# Fitting a minibinder to a PadR-family protein

How do you grip a protein surface where greasy methionines and aromatic rings lie beside charged side chains? A binder has to cover the former without burying the latter unpaired. That is the problem posed by our target, a transcription regulator PadR N-terminal domain-containing protein from *Cuniculiplasma*. All structures here are computer models, and all effects on binding are predicted from them, not measured.

Target sequence: MMGNMFGKRRDLRFTILAVLRSGPKNGAEIMDSVEKMTFGMWRPSPGSLYPMLQKMVDENMIKKEPSGAYSLTQESDSWFGMGHMHNPFSGNSPRNYDEAVDEINGLVNFLEDIKANGSTKLKENKEVLDKIADRIRKLTSD

Starting 85-residue binder: VKLSRRERKRRLREAAEAGEARLRAAGGPSEDELFFALYNNLDAAVRAFEIVLDGESVSSLGLSPRQQLAADVFFLIVFDGMLSD

Predicted structure:
């Protein structure tokens, strides 16, 4: 029953992506990281892991460096905005542009709330936020 | 201090079952929502996992709704991974 939430291949795929957030790792290091994160309860087998790694490389979700380590691609970091590239993440997330706009608006509301509560995080990130605002503004320009 | 592997597996199964029940009651979050909760809240999910294996209640962590979602997803993924290996 529980395995039906994602299917086995998607479960391993999500795990690989989550582990690689902290930096490049080869296949053995990925297995070690999962085992460590689960306190010894699960170490993915090479027979399941390496075929999935190759598939994810073929899909451009990760890349294999000359060292043999795997790392996240730009595509996997930005897949929300790229949601229609035969990517199991995205096909329909957000399900259409109206939903994407609503989600952006929701995140802005959150930032407004933390500012009103006295947070200085917005000022600390001014340059990044200014760049984001410019990118959003360009979406409606010719 | 440490629970046996059999007891830890039992507690993980119970946590995964409770997590699945919560996900079903919420109307079934989308697959993308589940992934993003896990991806962005991995540290909280790992901490919740440790608490379960130590025999403590995850409720003591005061998880936010998205952190709880990440933990539920992590429990399900790990439990399913253990069964397939």
């Amino acid at each position: 029953m529980m395995g039906n939430m994602f299917g086995k291949r998607r479960d391993l795929r999500f795990t690989i992506l989550a582990v690689l957030r902290s930096g490049p790792k080869n296949g053995a290091e990925i297995m070690d990281s999962v085992e460590k994160m689960t306190f010894g309860m699960w170490r993915p087998s090479p027979g399941s892991l390496y075929p999935m790694l190759q598939k994810m490389v073929d899909e451009n979700m990760i890349k294999k460096e000359p060292s043999g380590a795997y790392s996240l691609t730009q595509e996997s970091d930005s897949w929300f905005g790229m949601g229609h590239m035969h990517n199991p993440f995205s096909g329909n997330s957000p399900r259409n542009y109206d939903e994407a706009v609503d989600e952006i608006n929701g995140l802005v509301n959150f930032l407004e709330d933390i500012k009103a509560n006295g947070s200085t995080k917005l000022k600390e990130n001014k340059e990044v936020l200014d760049k984001i605002a410019d990118r959003i503004r360009k979406l409606t320009s010719d | 201090v440490k629970l046996s592997r059999r007891e830890r597996k039992r507690r993980l199964r119970e946590a995964a079952e409770a997590g699945e029940a919560r996900l079903r009651a919420a109307g079934g979050p989308s697959e993308d929502e589940l992934f993003f909760a896990l991806y962005n809240n991995l540290d909280a999910a790992v901490r919740a996992f440790e608490i379960v294996l130590d025999g403590e209640s995850v409720s003591s962590l005061g998880l936010s709704p998205r952190q709880q979602l990440a933990a539920d997803v992590f429990f399900l993924i790990v439990f399913d991974g253990m069964l397939s290996d």

The binder's first helix touches the target's N-terminal methionines and its Phe39–Met41 loop. Helix 2 runs from target Arg10 and Phe14 to Met37 and Phe39, while helix 3 meets target Asp11, Thr38 and Trp42. Each mutant is built on and compared with the reference, the best design so far.

## Phe35→Asn

Binder Phe35, in helix 2, rests against target Phe14, Leu17 and Trp79. Asparagine is predicted to be neutral and is not kept. The Leu17 contact disappears, but the binder shifts and its Leu38 reaches target Phe14, perhaps compensating.

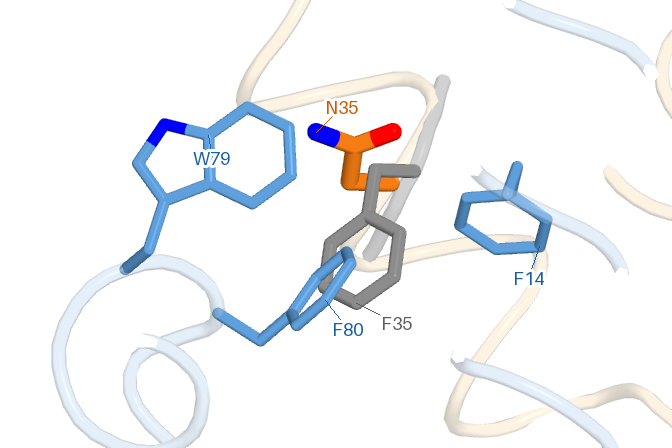
Phe35→Asn near target Phe14, Trp79 and Phe80 (old binder overlaid on the new pose), with the old side chain gray, the new orange and target residues blue. These views use one predicted model apiece and draw its polar contacts as dashes; only those that persist from model to model count as bonds in the text.

## Phe36→Glu/Glu50→Asp

In helix 2, Phe36 touches target Trp79 and Phe80, and Glu50 touches target Phe39. The mutant ranks about the same, so the reference stands. Glu36 only grazes Phe80, while Asp50 still meets Phe39. A new hydrogen bond from binder Tyr39 to target Asp77 may offset the lost packing.

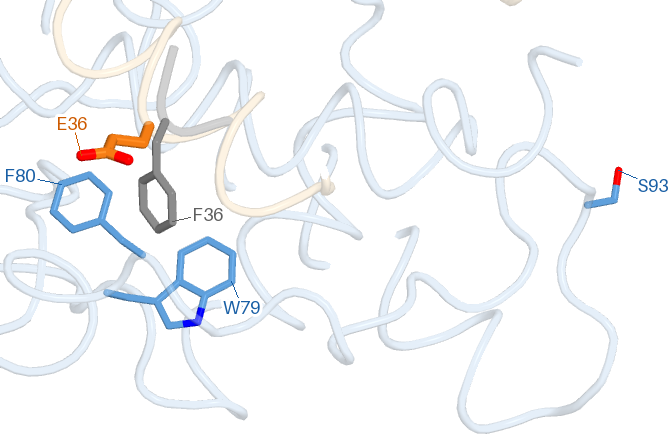
Phe36→Glu with target Trp79, Phe80 and Ser93.

## Glu50→Gln

This mutation removes the charge from binder Glu50, beside target Phe39. Predicted binding is essentially unchanged, and glutamate stays. Glutamine touches the same ring, suggesting that this contact needs no charge.

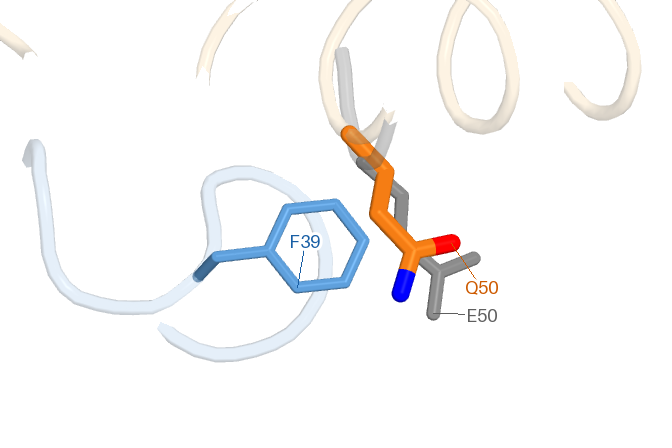
Glu50→Gln beside target Phe39.

## Glu20→Trp/Ile77→Leu

Glu20 in helix 1 touches target Met1; Ile77 in helix 3 meets target Phe6, Asp11 and Trp42. The pair is computed to be neutral and is dropped. Trp20 trades Met1 for target Met2 and Met5, while Leu77 loses Trp42, so gains and losses may cancel.

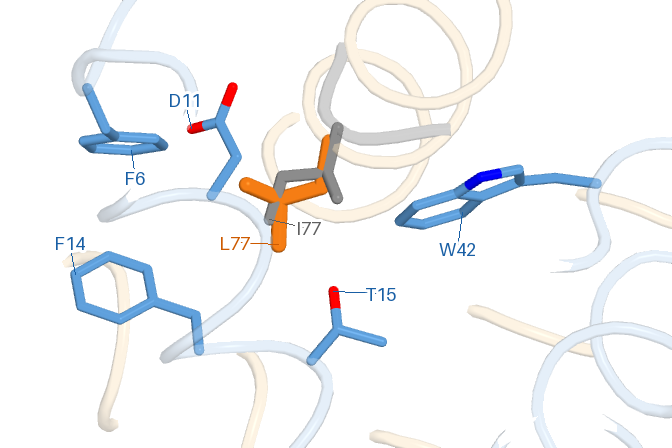
Ile77→Leu among target Phe6, Asp11, Phe14, Thr15 and Trp42.

## Glu31→Tyr/Asp32→Thr/Leu42→Phe/Gly81→Met

In helix 2, Glu31 forms a salt bridge with target Arg10 and touches Phe6 and Phe14, while Leu42 meets target Ala18 and Met37. Binder Asp32 and Gly81 make only glancing contacts. This mutant is a poorer predicted binder.

Met81 reaches target Lys8, Asp11 and Trp42, and Phe42 keeps leucine's partners, but Tyr31 retains only Phe6. The broken salt bridge is a plausible cause, though no mutation is isolated.

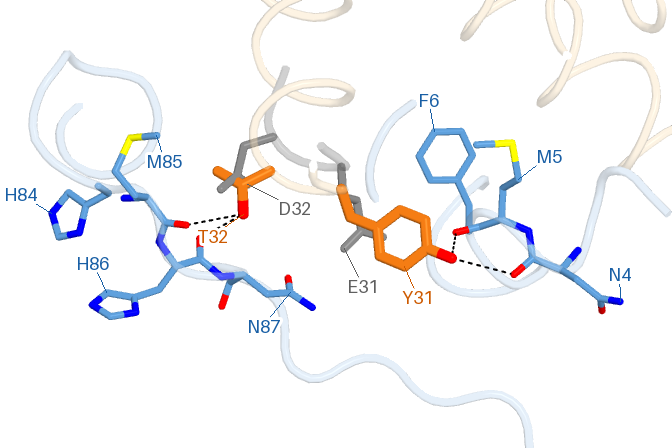
Glu31→Tyr/Asp32→Thr with target residues including Met5, Phe6 and His86.

## Ala16→Val/Glu31→Ser/Val78→Ile/Gly81→Ala

Binder Glu31 and Gly81 change again, along with Ala16 (helix 1, against target Met2) and Val78 (helix 3, against target Thr38 and Trp42). The combination ranks worse. The binder shifts, Val16 leaves Met2, and Ser31 offers target Arg10 only a hydrogen bond. Losing the charge pair may again contribute.

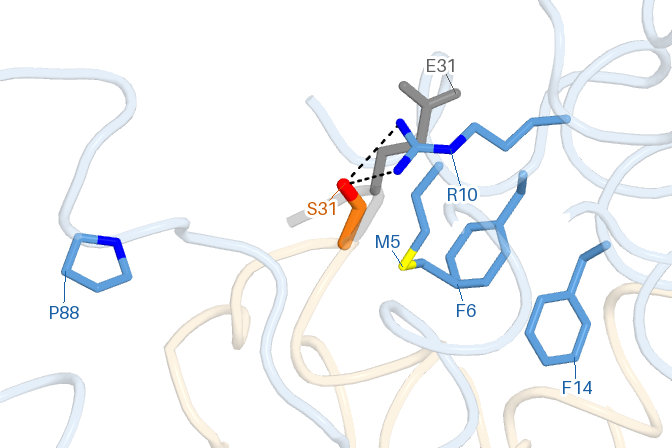
Glu31→Ser near target Phe6, Arg10 and Phe14.

## Phe49→Leu

Phe49 in helix 2 lies against target Thr38, Phe39 and Met41. Leucine is predicted to be beneficial, and this mutant becomes the reference.

Leu49 keeps Thr38 and Phe39, while binder Lys9 picks up Met41 and binder Asp85 reaches target Pro44. A few other contacts lapse. The smaller hydrophobic side chain may let the helices settle more comfortably around this target loop.

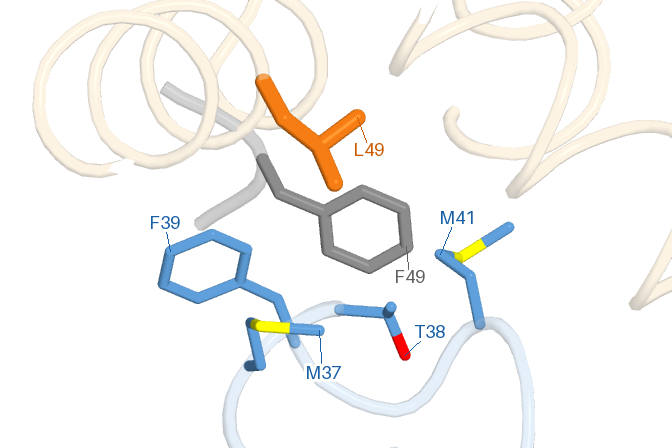
Phe49→Leu with target Met37, Thr38, Phe39 and Met41.

## Ser30→Asp/Asp80→Glu

Ser30, in a binder loop, has no lasting target contact; Asp80 in helix 3 sits near the similarly charged target Asp11. The pair is computed to be unfavorable. Asp30 finds no partner, and Glu80 touches target Met2, which binder Ala16 loses. These contacts offer no clear explanation.

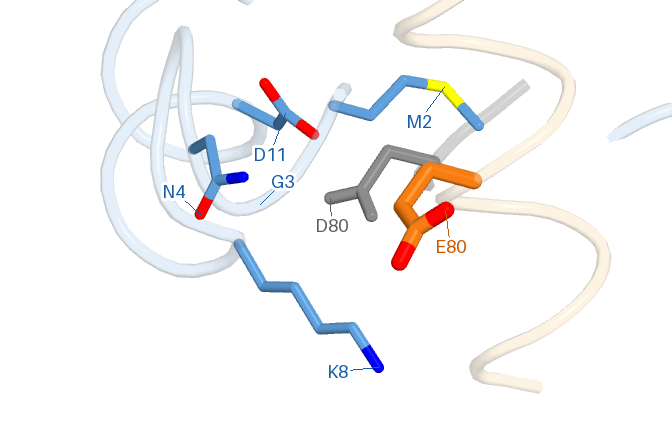
Asp80→Glu near target Met2, Lys8 and Asp11.

## Leu12→Met/Glu20→Phe/Leu53→Gln/Phe74→Met

These mutations span all three helices. In the reference, Leu12 touches target Met41, Glu20 target Met2 and Met5, Leu53 target Phe39 and Met41, and Phe74 target Met37. The mutant ranks far worse.

Met12 loses its contact, while the other three keep their partners. Polar glutamine and flexible methionine may fit these hydrophobic spots less well, but the blame cannot be divided.

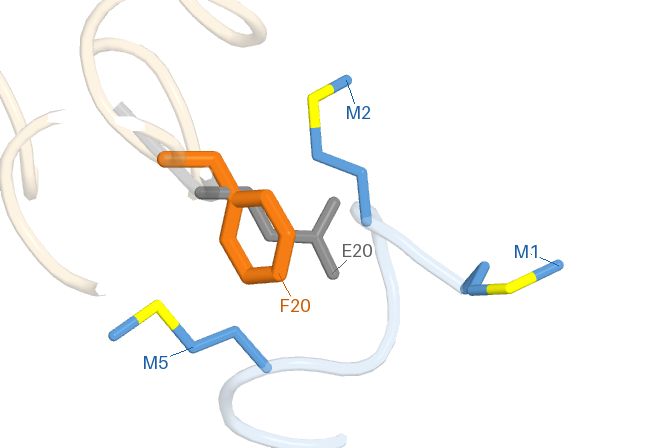
Glu20→Phe with target Met1, Met2 and Met5.

## Glu20→Leu/Phe74→Leu/Ile77→Met/Phe79→Tyr

Binder Glu20 and Phe79 touch the target's N-terminal methionines, Phe74 its Met37, and Ile77 its Asp11. Together, the replacements are predicted to be deleterious. Met77 gains target Phe6, Phe14 and Thr15, yet Leu74 scarcely reaches Met37, and binder Tyr39 loses its backbone hydrogen bond to target Arg21. Those losses may outweigh the added packing.

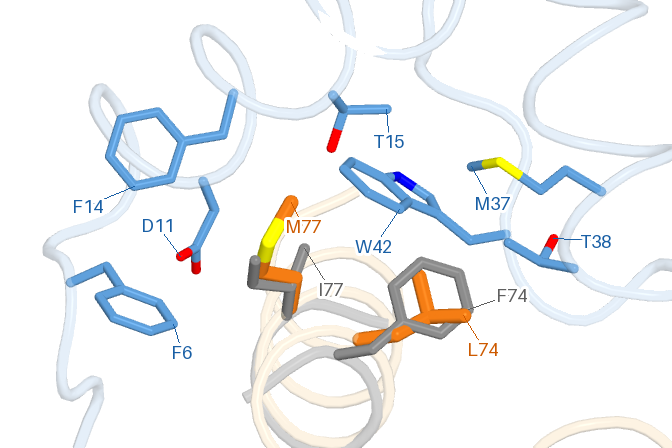
Ile77→Met/Phe74→Leu with target Phe6, Asp11, Phe14, Thr15 and Met37.

## Phe74→Ser

Here Phe74, the helix 3 ring against target Met37, changes alone. The result is a far poorer predicted binder, with no reliable placement on the target from which to read contacts. Small, polar serine probably leaves a hole, perhaps also loosening the binder's own core.

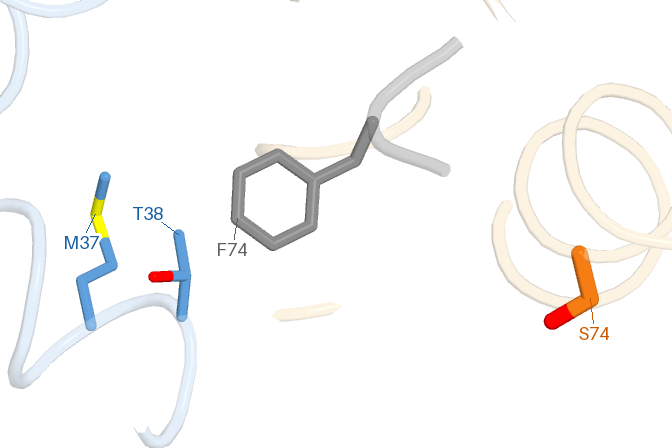
Phe74→Ser overlaid on the reference pose, near target Met37 and Thr38.

## Phe36→Met/Leu42→Glu/Asp80→Gln/Asp85→Glu

Binder Phe36 now touches target Phe89, Leu42 meets target Met37, and Asp80 neighbors target Asp11. The terminal Asp85 contacts target Trp42 and Pro44. This set is computed to be unfavorable.

Glu42 gains a salt bridge to target Arg21, and Glu85 hydrogen-bonds to target Ser45 and Ser48. These links may not repay the cost of putting a charge against hydrophobic Met37, although any of the mutations could contribute.

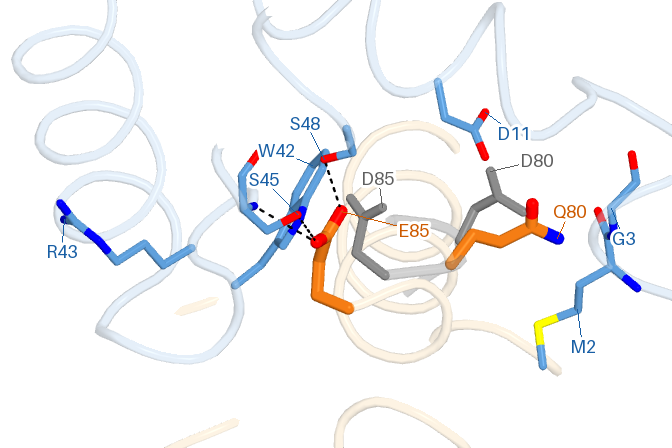
Asp85→Glu/Asp80→Gln with target Asp11, Trp42, Ser45 and Ser48.

## Val78→Leu

Val78 in helix 3 sits against target Thr38. Leucine, just one carbon larger, is predicted to be strongly deleterious. It adds target Trp42, but binder Lys9 loses target Met41 and binder Val46 loses target Met37. Extra bulk may disturb neighboring packing, which would also fit the earlier mutant containing Ile78.

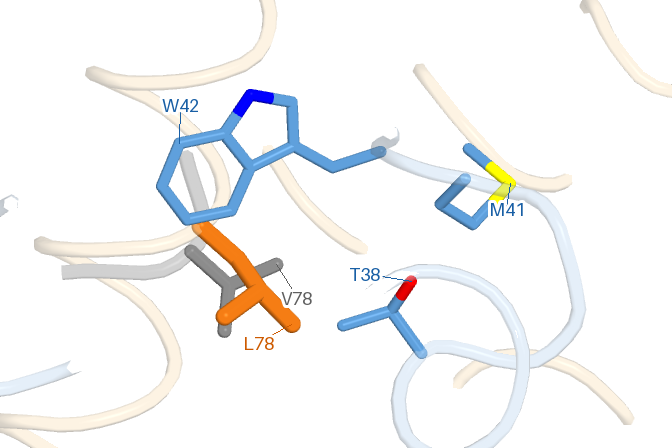
Val78→Leu beside target Thr38, Met41 and Trp42.

## Asp32→Ala/Asp80→Arg

In the reference, Asp32 in helix 2 forms a salt bridge with target Arg10, while Asp80 still faces target Asp11. The mutant ranks better, and both mutations carry forward.

Ala32 gives up its bridge, but Arg80 forms one with Asp11. The binder shifts, gaining contacts with target Phe14 and Phe80 and shedding some near the target's N-terminus. Turning repulsion into attraction is the likeliest benefit, though neither mutation is tested alone.

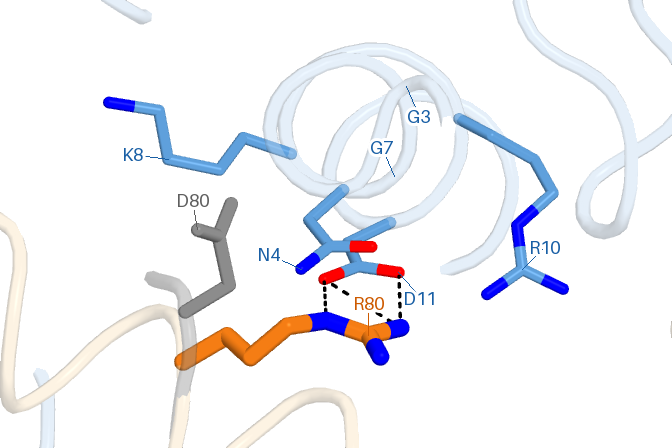
Asp80→Arg near target Lys8, Arg10 and Asp11.

## Glu31→Asp/Leu34→Gln/Phe35→Leu/Tyr39→Val

Along helix 2, Glu31, Leu34 and Phe35 all touch target Phe14. Glu31 also lies against target Arg10, and Tyr39 meets target Leu17, Arg21 and Leu72. This mutant is a better predicted binder and becomes the reference.

Target Arg10 now has a salt bridge from Asp31 and a hydrogen bond from Gln34. Leu35 preserves the packing against target Phe14, Leu17 and Phe80, and Val39 nestles among target Ala18, Arg21 and Phe80. The set probably helps by satisfying Arg10 while keeping the hydrophobic patch covered.

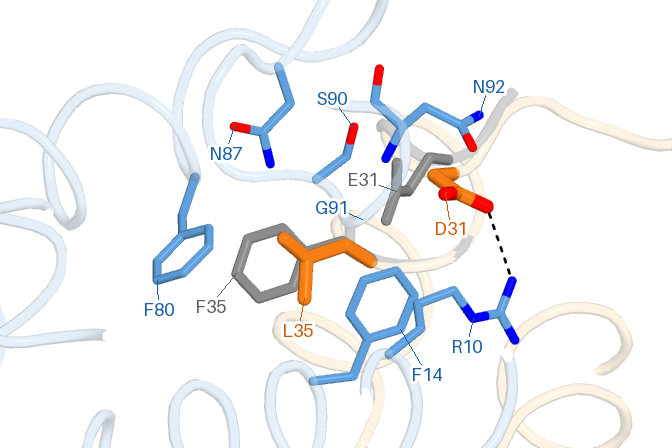
Glu31→Asp/Phe35→Leu near target Arg10, Phe14 and Phe80, with the old binder overlaid on the new pose.

## Arg24→Glu

Arg24 in helix 1 leans on target Met1. With its charge reversed, the mutant ranks far worse and cannot be positioned with confidence. The Met1 contact hardly explains so large an effect; disturbed charge interactions within the binder are one possibility.

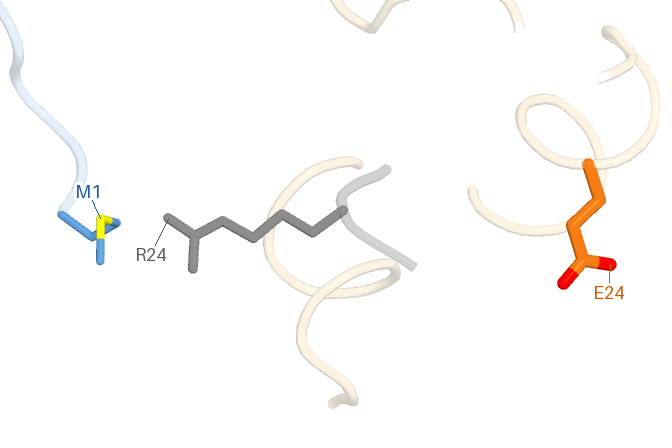
Arg24→Glu overlaid on the reference pose, beside target Met1.

## What this target wants

The best design overall: VKLSRRERKRRLREAAEAGEARLRAAGGPSDAEQLFALVNNLDAAVRALEIVLDGESVSSLGLSPRQQLAADVFFLIVFRGMLSD

It carries Glu31→Asp/Asp32→Ala/Leu34→Gln/Phe35→Leu/Tyr39→Val/Phe49→Leu/Asp80→Arg and is a far better predicted binder than the start, with a confidently modelled interface.

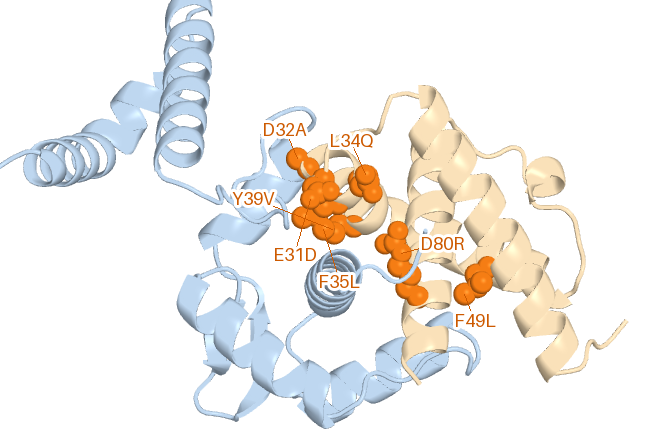
The final complex, with the target pale blue, the binder pale orange and the changed side chains as orange spheres.

The predictions favor a hydrophobic stripe of modest side chains along helix 2: Leu35, Leu38 and Val39 over the target's Phe14–Ala18 patch, then Leu42, Val46, Leu49 and Leu53 along its Met37–Met41 stretch. On helix 3, they prefer a large ring at position 74 and compact valine at 78. They also favor partners for the target's charges, with Asp31 and Gln34 facing Arg10 and Arg80 facing Asp11, though that evidence comes from combined mutations. Binder position 50 appears tolerant.

The clearest things to avoid are serine at 74, leucine at 78 and glutamate at 24. More tentatively, the predictions discourage removing the acid at 31 or making 42 or 53 polar. Throughout, they seem to reward fit and matched charge more than extra contacts.